Biochemist: A glutamate on one helix of our target, a Sel1 repeat family protein from unclassified Candidatus Tectomicrobia, pairs with two arginines of the starting nanobody.

The target is: MPARRTPLVLFFPLALLLAGAASPPPGFKEGVAAFRKGDYPAALKAFKTIAEGGLAEAQFNVGVMYRQGLGVKADLAEALKWYRKAADQGHPKAQLNLGTMHARGLGVKEDAAEAFKWHKRAAEQGLAQAQRLVGEAYVRGQGAPRDLILAHAWLTLAKKGGDPEAGALLREVAARLSPADLWEAQRLAEGWEPKRPGGLLIAP

The starting binder is: QVQLVESGGGLVQAEGSLRLSCLVSGDTFSRSVVGWYRQAPGKQREFVARISSSGITDYADSVRGRFTISKDNSKKTLYLQMGSLQPEDTAVYYCRLLAFGRYWGQGTQVTVSS

Co-folded model of the target and the binder:
């Protein structure tokens, strides 16, 4: 079977809404409005002020803007720094993007093990794209020992969560499992629940 | 981190019964596939019984009808009720947890005398 990576979707896009907050902090809506108008220097300035104050969603947005060169010259090392700050706070999209940067050597030396660790943290929070990447890693033994039972379980979750690429790989993995191993993989996926950072989660 | 501690092994007469327990640390027990494996002297480790997060059970043919697996999520404890024991059941019994990671206990000896 051909080796597969995520050629179509490498990174999560900039967050245009503040997830889980009762109201956005001062300046966040202004940053989004500036971004939608194409005033990227103003958007970056607004988000960066908030990001320096510690808001993980703003740190993620600043990381995206440095990666894409929006309002600033593209700078992968700076993007990685901001993603790391958000990822350390449990931001799942930042964890996915940080892991992808390590997987592909973007702004940092390529490191499959580091990529796997960050992708797995995002996958454990229920991010379907990260769940597919973790499943792929288990299929190929990239960053983790090869494990088709775990691959099947993660790919099942990714497909259930709407990842468009998980189904094809899931079928390939299922064909390689014994009936007993398939039973175990299916039962493991059925019992799975997302893990959230402790006090960082805000209920709607 | 996950730790598994088996207990309840010992010496028993043929046709006798034993109940094994496995205490699991950590917060993944209730959502995991948990089970029992055994290894007789000079043989490979083999599957005995397993139970899913929702309680669906699966048994090796050699123990079906004689062994019953169960669990108590509140006590984070997996059980194996072993009945109609035969000398062929003599082995070290291992608890196993599969929770998007693989974890084993240290084992507990079961010896069945004729």
């Amino acid at each position: 079977m051909p080796a597969r990576r995520t050629p179509l979707v490498l990174f999560f896009p900039l967050a245009l809404l503040l997830a889980g907050a009762a109201s956005p902090p001062p300046g966040f809506k202004e940053g989004v409005a500036a971004f939608r108008k194409g005033d990227y220097p103003a958007a970056l300035k607004a988000f960066k002020t908030i990001a320096e104050g510690g808001l993980a969603e703003a740190q993620f947005n600043v990381g995206v803007m440095y990666r894409q060169g929006l309002g600033v010259k593209a700078d992968l090392a700076e993007a990685l720094k901001w993603y790391r700050k958000a990822a350390d706070q449990g931001h799942p999209k930042a964890q996915l993007n940080l892991g992808t940067m390590h997987a592909r050597g973007l702004g940092v030396k390529e490191d499959a093990a580091e990529a796997f660790k960050w992708h797995k943290r995002a996958a454990e929070q229920g991010l379907a794209q990260a769940q597919r990447l973790v499943g792929e890693a288990y299929v190929r033994g990239q960053g983790a020992p090869r494990d088709l039972i775990l691959a099947h379980a993660w790919l099942t979750l990714a497909k259930k969560g709407g990842d468009p690429e998980a189904g094809a790989l899931l079928r390939e993995v299922a064909a390689r499992l014994s009936p007993a191993d398939l039973w175990e993989a299916q039962r493991l996926a059925e019992g799975w629940e997302p893990k959230r950072p402790g006090g960082l989660l805000i209920a709607p | 981190q996950v730790q598994l501690v088996e207990s309840g092994g010992g010496l028993v007469q043929a046709e006798g019964s034993l109940r094994l327990s496995c205490l699991v640390s950590g917060d993944t027990f209730s959502r995991s596939v948990v089970g029992w494996y055994r290894q007789a002297p000079g043989k490979q480790r083999e599957f005995v019984a397993r139970i899913s997060s929702s309680g669906i059970t699966d048994y090796a043919d050699s123990v079906r009808g004689r062994f019953t697996i169960s669990k108590d999520n509140s006590k984070k404890t997996l059980y194996l009720q072993m009945g109609s024991l035969q000398p062929e059941d003599t082995a070290v019994y291992y608890c196993r947890l599969l929770a998007f990671g693989r974890y084993w206990g240290q084992g507990t000896q079961v010896t069945v005398s004729s």

Numbering is sequential along each chain, without an antibody scheme. How should I read the results?

Structural biologist: Every structure is a model and every change in binding an estimate, with none checked by experiment. Each variant is built on, and compared with, the running best.

Biochemist: What does p.Asp58Gly/p.Phe100Val do?

Structural biologist: Computed binding goes down, and no reliable pose emerges. Binder Asp58, in CDR2, rests on target Trp183, while Phe100, in CDR3, nestles among target Ala153, Trp154, Leu157, Leu188 and Trp192. Valine probably underfills that hydrophobic pocket, though glycine also removes a contact.

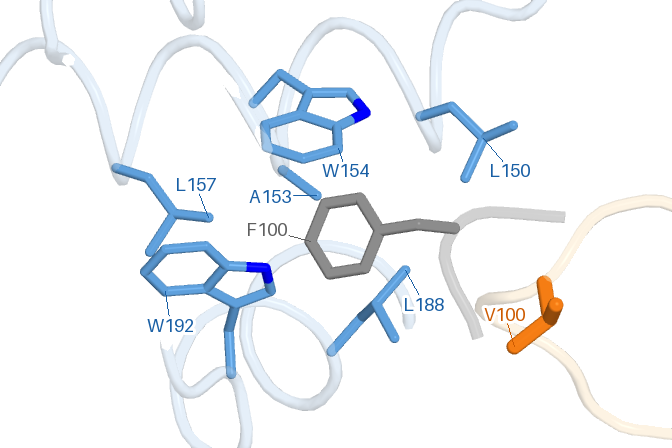
Here p.Phe100Val is laid onto the earlier pose near Trp154, Leu188 and Trp192, with the old side chain gray, the new orange and target residues blue. Each close-up shows one of several predicted models, with close polar atoms joined by dashes; some don't hold up in repeat predictions, and the text doesn't count them.

Biochemist: And p.Arg50Tyr/p.Arg96Lys?

Structural biologist: It is inferior by the score, with uncertain docking. These are the two arginines, in CDR2 and CDR3, that form salt bridges with that glutamate, target Glu184. Tyrosine lacks the charge and lysine offers fewer hydrogen bonds, so either could matter.

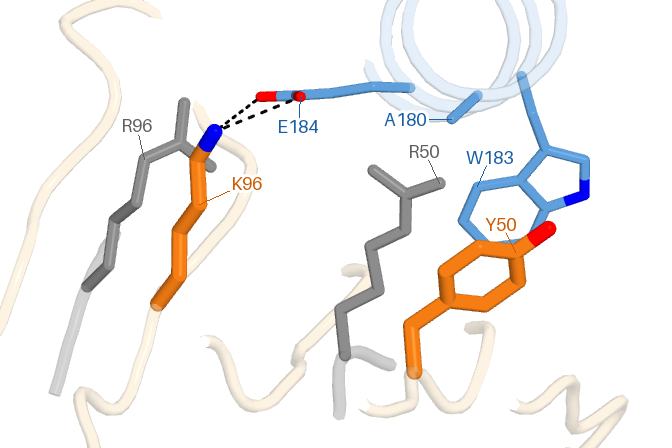
The mutations p.Arg50Tyr/p.Arg96Lys are shown with target Ala180, Trp183 and Glu184.

Biochemist: What about p.Ala99Tyr, in CDR3?

Structural biologist: Computed binding goes up sharply. Alanine only grazes target Leu188, whereas tyrosine lies against target Trp192 and hydrogen-bonds to the backbone of Glu193. A ring tipped with a hydroxyl seems to suit this loop by offering both packing and a polar partner. This becomes the running best.

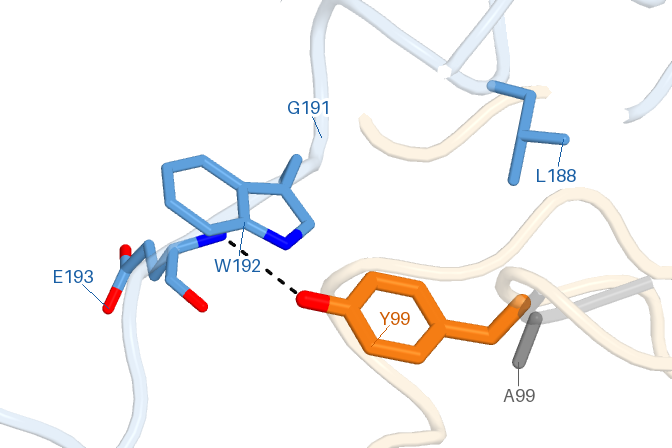
The mutation p.Ala99Tyr appears beside target Leu188, Trp192 and Glu193.

Biochemist: How does p.Tyr99Thr fare?

Structural biologist: It is predicted to be very damaging, and the model cannot settle on a pose. Threonine keeps a hydroxyl but is probably too short to reproduce tyrosine's contacts with the target loop.

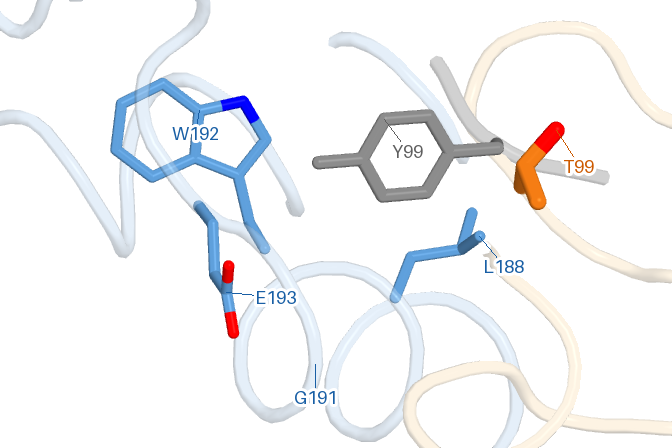
Target Trp192 and Glu193 are drawn with p.Tyr99Thr.

Biochemist: Then p.Arg50Lys/p.Phe100Gln?

Structural biologist: The pair is far inferior by the score, with no trustworthy placement. Binder Arg50 bridges to target Glu184 while hydrogen-bonding to the Ala180 backbone, which lysine may struggle to do simultaneously. Glutamine brings a polar amide to the hydrophobic pocket. Their effects cannot be separated.

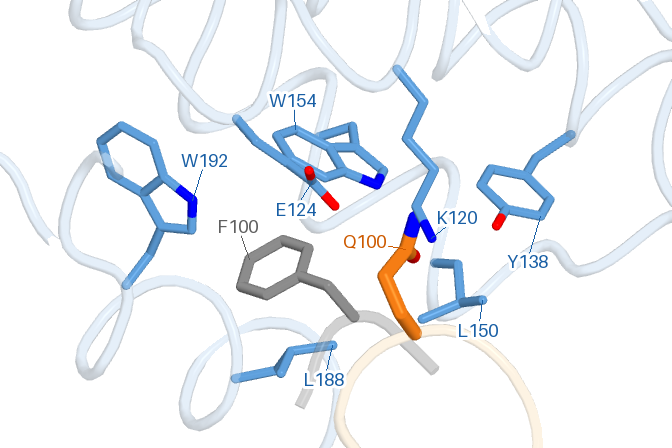
The mutation p.Phe100Gln is overlaid on the earlier pose, near target Trp154, Leu188 and Trp192.

Biochemist: What happens with p.Val33Leu/p.Tyr99Ala?

Structural biologist: Computed binding goes down steeply, leaving the pose unresolved. Returning to alanine gives up the tyrosine's gain. The starting design docks with alanine there, however, so leucine may also crowd the spot where binder Val33, in CDR1, meets target Arg187.

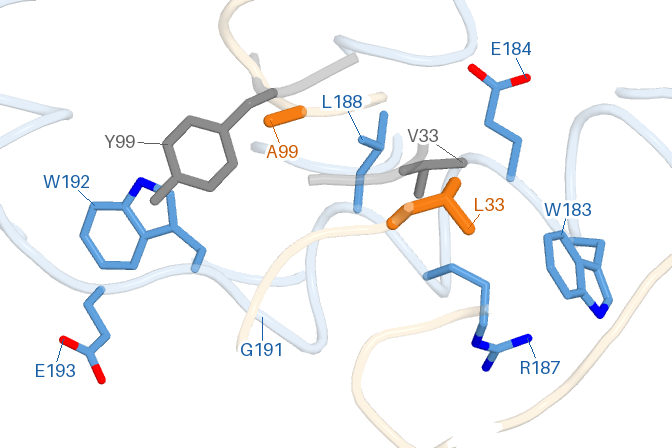
This view shows p.Val33Leu/p.Tyr99Ala with target Arg187, Trp192 and Glu193.

Biochemist: And p.Arg31Leu/p.Arg50Met?

Structural biologist: That is predicted to be highly damaging. In CDR1, Leu31 still touches target Glu193 but loses arginine's contact with Leu201. Binder Met50 lies against target Trp183 and Glu184 without the salt bridge or backbone hydrogen bond. Packing alone seems a poor substitute for charge on this acidic surface.

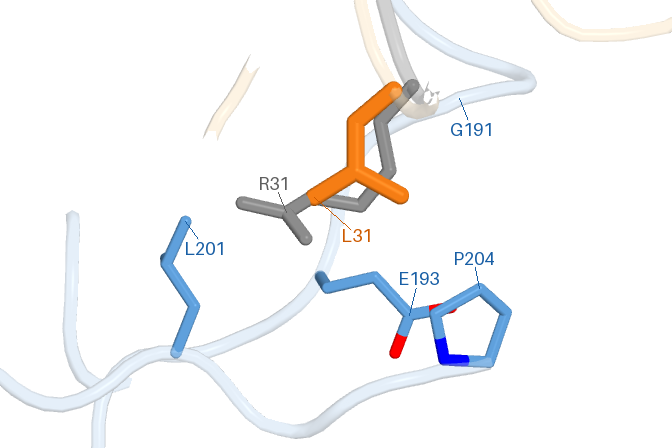
The mutation p.Arg31Leu is pictured near target Glu193 and Leu201.

Biochemist: What of p.Ser53Asp/p.Ile56Tyr, both in CDR2?

Structural biologist: By the score it is much inferior, and its placement is doubtful. Binder Ser53 brushes target Gly191, and Ile56 leans on Trp183. The added charge or bulk may fit poorly, but the contacts do not say which.

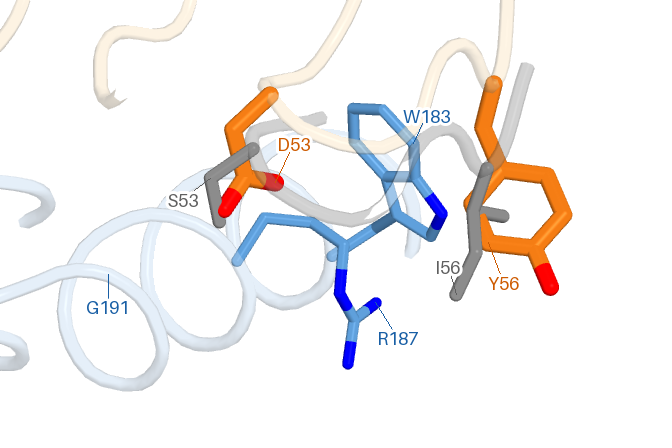
Target Trp183, Arg187 and Gly191 accompany p.Ser53Asp/p.Ile56Tyr.

Biochemist: How about p.Tyr99Arg?

Structural biologist: Computed binding goes down a long way, without a dependable pose. Arginine is long and can donate hydrogen bonds, but apparently cannot replace the aromatic ring against target Trp192.

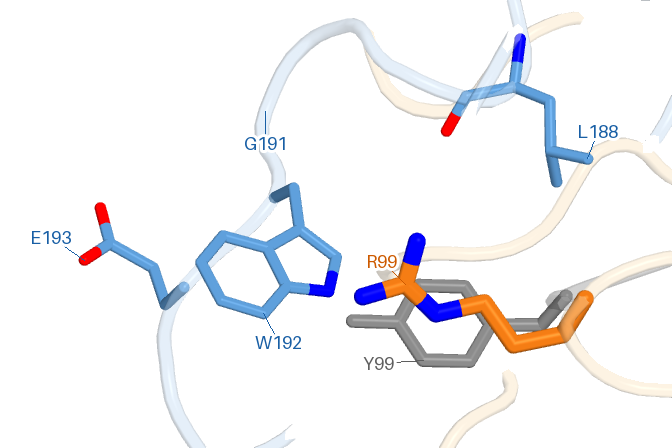
The close-up shows p.Tyr99Arg beside target Trp192 and Glu193.

Biochemist: And p.Ile56Asp/p.Asp58Phe?

Structural biologist: This is predicted to be advantageous. Binder Asp56 trades isoleucine's contact with target Trp183 for a salt bridge to Arg187. Phe58 covers target Ala180 as well as Trp183, plausibly a better surface for a ring than for a carboxylate. Binder Ser52 also gains contact with Trp183, and Arg50 with Glu184. Neither mutation is isolated, and both join the running best.

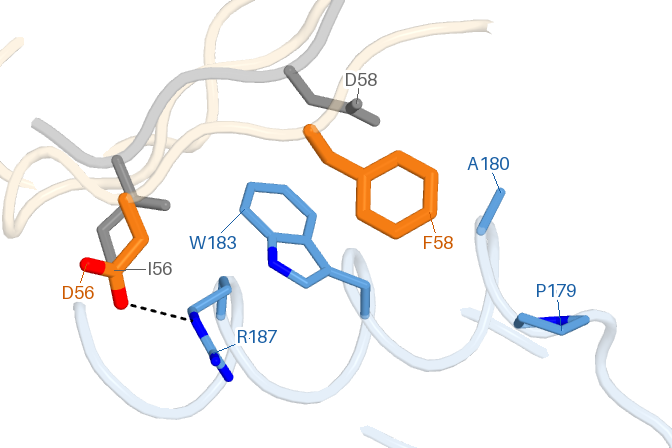
The pair p.Ile56Asp/p.Asp58Phe is drawn with target Ala180, Trp183 and Arg187.

Biochemist: What comes of p.Val34Met/p.Gly101Glu?

Structural biologist: It is superior by the score. In CDR3, Gly101 scarcely reaches target Leu150, whereas glutamate forms a salt bridge with target Lys120. Position 34, in CDR1, has no consistent target contact before or after. The bridge is the likelier explanation, although methionine could act indirectly. Both are carried forward.

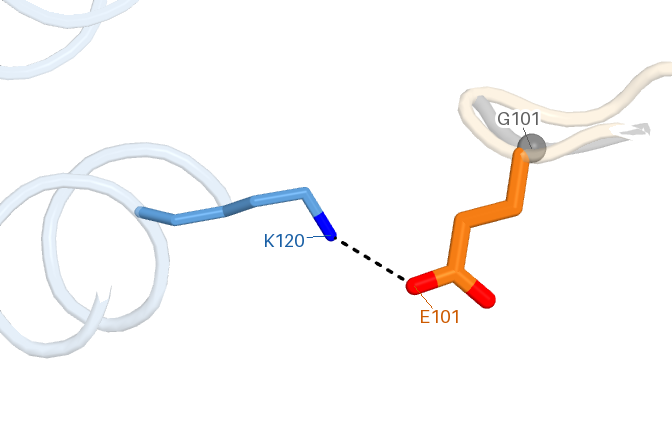
The mutation p.Gly101Glu is shown with target Lys120.

Biochemist: And p.Tyr99Val?

Structural biologist: The prediction is that it is severely damaging, with no convincing pose. Valine is hydrophobic but short and has no hydroxyl, so it presumably forfeits both of tyrosine's contacts.

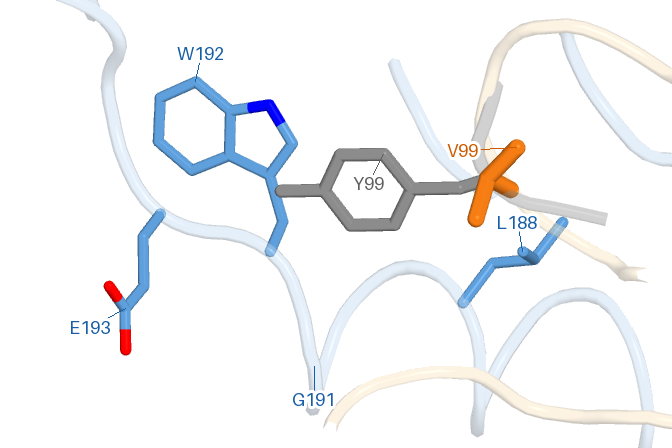
Target Leu188, Trp192 and Glu193 are shown around p.Tyr99Val.

Biochemist: What does p.Arg50Pro do?

Structural biologist: Computed binding goes down. In the running best, binder Arg50 bridges to both target Asp181 and Glu184. Proline still touches Trp183 and Glu184 but loses those bridges and the Ala180 hydrogen bond. Binder Leu98 also loses contact with Glu184, and a new hydrogen bond to that glutamate from framework Tyr37 apparently cannot compensate.

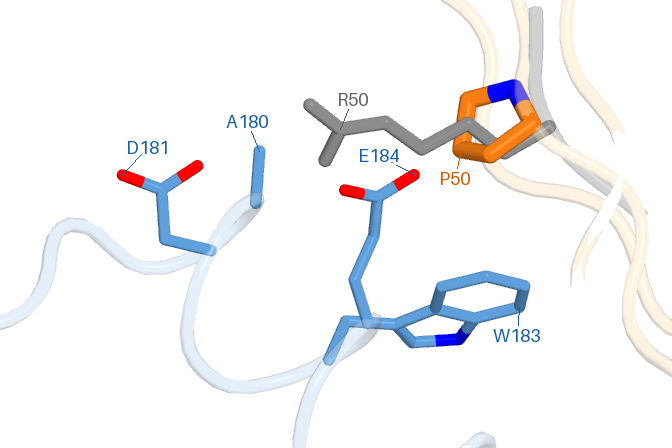
The mutation p.Arg50Pro appears with target Ala180, Asp181, Trp183 and Glu184.

Biochemist: And p.Arg96Lys/p.Tyr99Leu?

Structural biologist: It comes out far inferior by the score. Binder Lys96 preserves the bridge to target Glu184, but Leu99 merely skims Leu188, giving up Trp192 and the Glu193 backbone. Binder Arg31 also loses its packing against Glu193. That points toward position 99 without clearing the lysine.

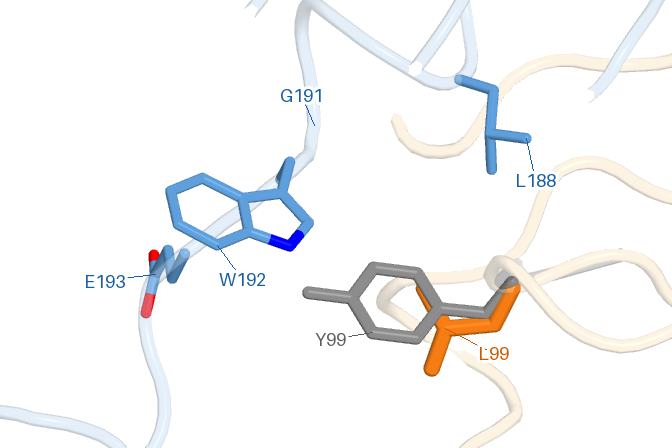
Here p.Tyr99Leu is drawn beside target Leu188, Trp192 and Glu193.

Biochemist: How does p.Thr57Ile/p.Leu98Arg compare?

Structural biologist: It is predicted to be strongly damaging. Position 57, in CDR2, hardly touches target Trp183 either way. In CDR3, Leu98 lies against target Glu184 and Leu188; arginine keeps the Leu188 contact and bridges to Asp147 and Glu184. However, binder Arg102 loses its own bridge to Asp147, Phe100 shifts from target Leu157 to Leu150, and binder Asp56 ends up near the like charge of target Glu190. The new bridges seem to cost more than they return.

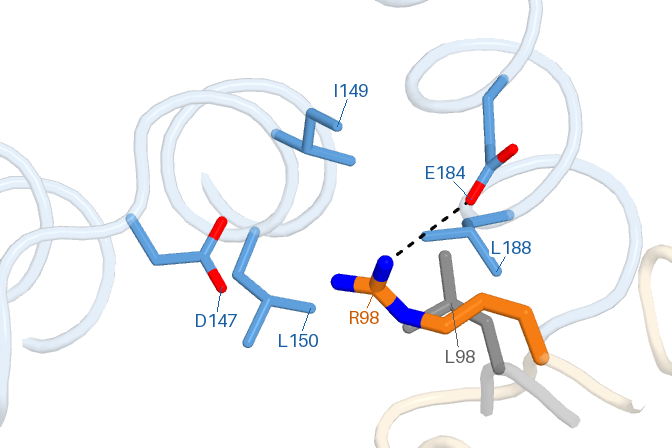
The mutation p.Leu98Arg is shown among target Asp147, Glu184 and Leu188.

Biochemist: And p.Val33Asn/p.Ser52Tyr?

Structural biologist: Computed binding goes down markedly, and the docking is unreliable. In the running best, binder Val33 fits against target Glu184, Arg187 and Leu188, and Ser52, in CDR2, against Trp183 and Arg187. Asparagine may be too polar there, or tyrosine too large.

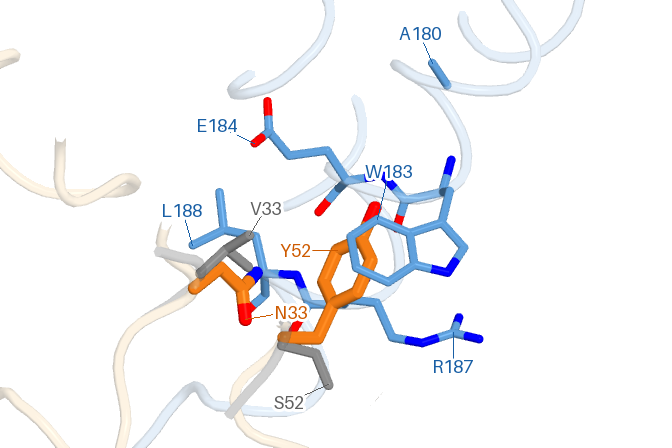
The pair p.Val33Asn/p.Ser52Tyr is superimposed on the earlier pose, with target Trp183, Glu184, Arg187 and Leu188.

Biochemist: Which design is best overall?

Structural biologist: The one carrying p.Val34Met/p.Ile56Asp/p.Asp58Phe/p.Ala99Tyr/p.Gly101Glu. Its predicted binding is far better than the starting design's, and its interface is modeled with confidence.

Its sequence is: QVQLVESGGGLVQAEGSLRLSCLVSGDTFSRSVMGWYRQAPGKQREFVARISSSGDTFYADSVRGRFTISKDNSKKTLYLQMGSLQPEDTAVYYCRLLYFERYWGQGTQVTVSS

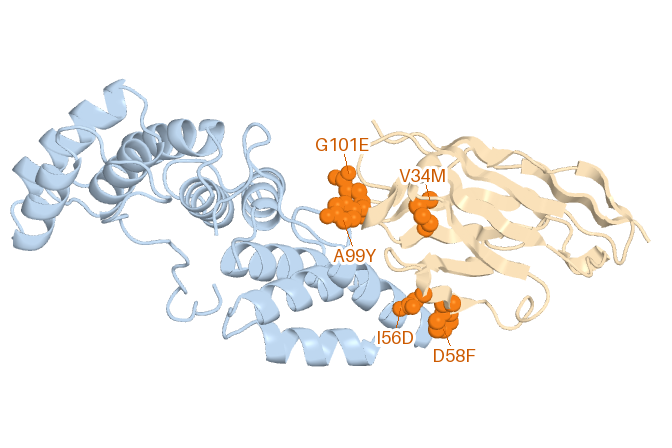
The whole final complex shows the target in pale blue, the binder in pale orange and side chains that differ from the start as orange spheres.

Biochemist: So what does this target want from a binder?

Structural biologist: The predictions favor aromatic contacts flanked by matched charges. Binder Tyr99 has the clearest support, meeting target Trp192 and the Glu193 backbone. Phe100 fills the pocket around target Trp154 and Leu188, and Phe58 covers Ala180 and Trp183.

Binder Arg50 and Arg96 converge on target Glu184, with Arg50 also reaching Asp181, while Arg31 pairs with target Glu193 and Arg102 with Asp147. Acidic side chains at binder positions 56 and 101 complement target Arg187 and Lys120.

The models disfavor replacing Tyr99 or Arg50. On weaker evidence from paired mutations, they also favor keeping Phe100, compact residues at binder positions 33 and 52, and leucine at 98, and avoiding new charges that displace existing salt bridges.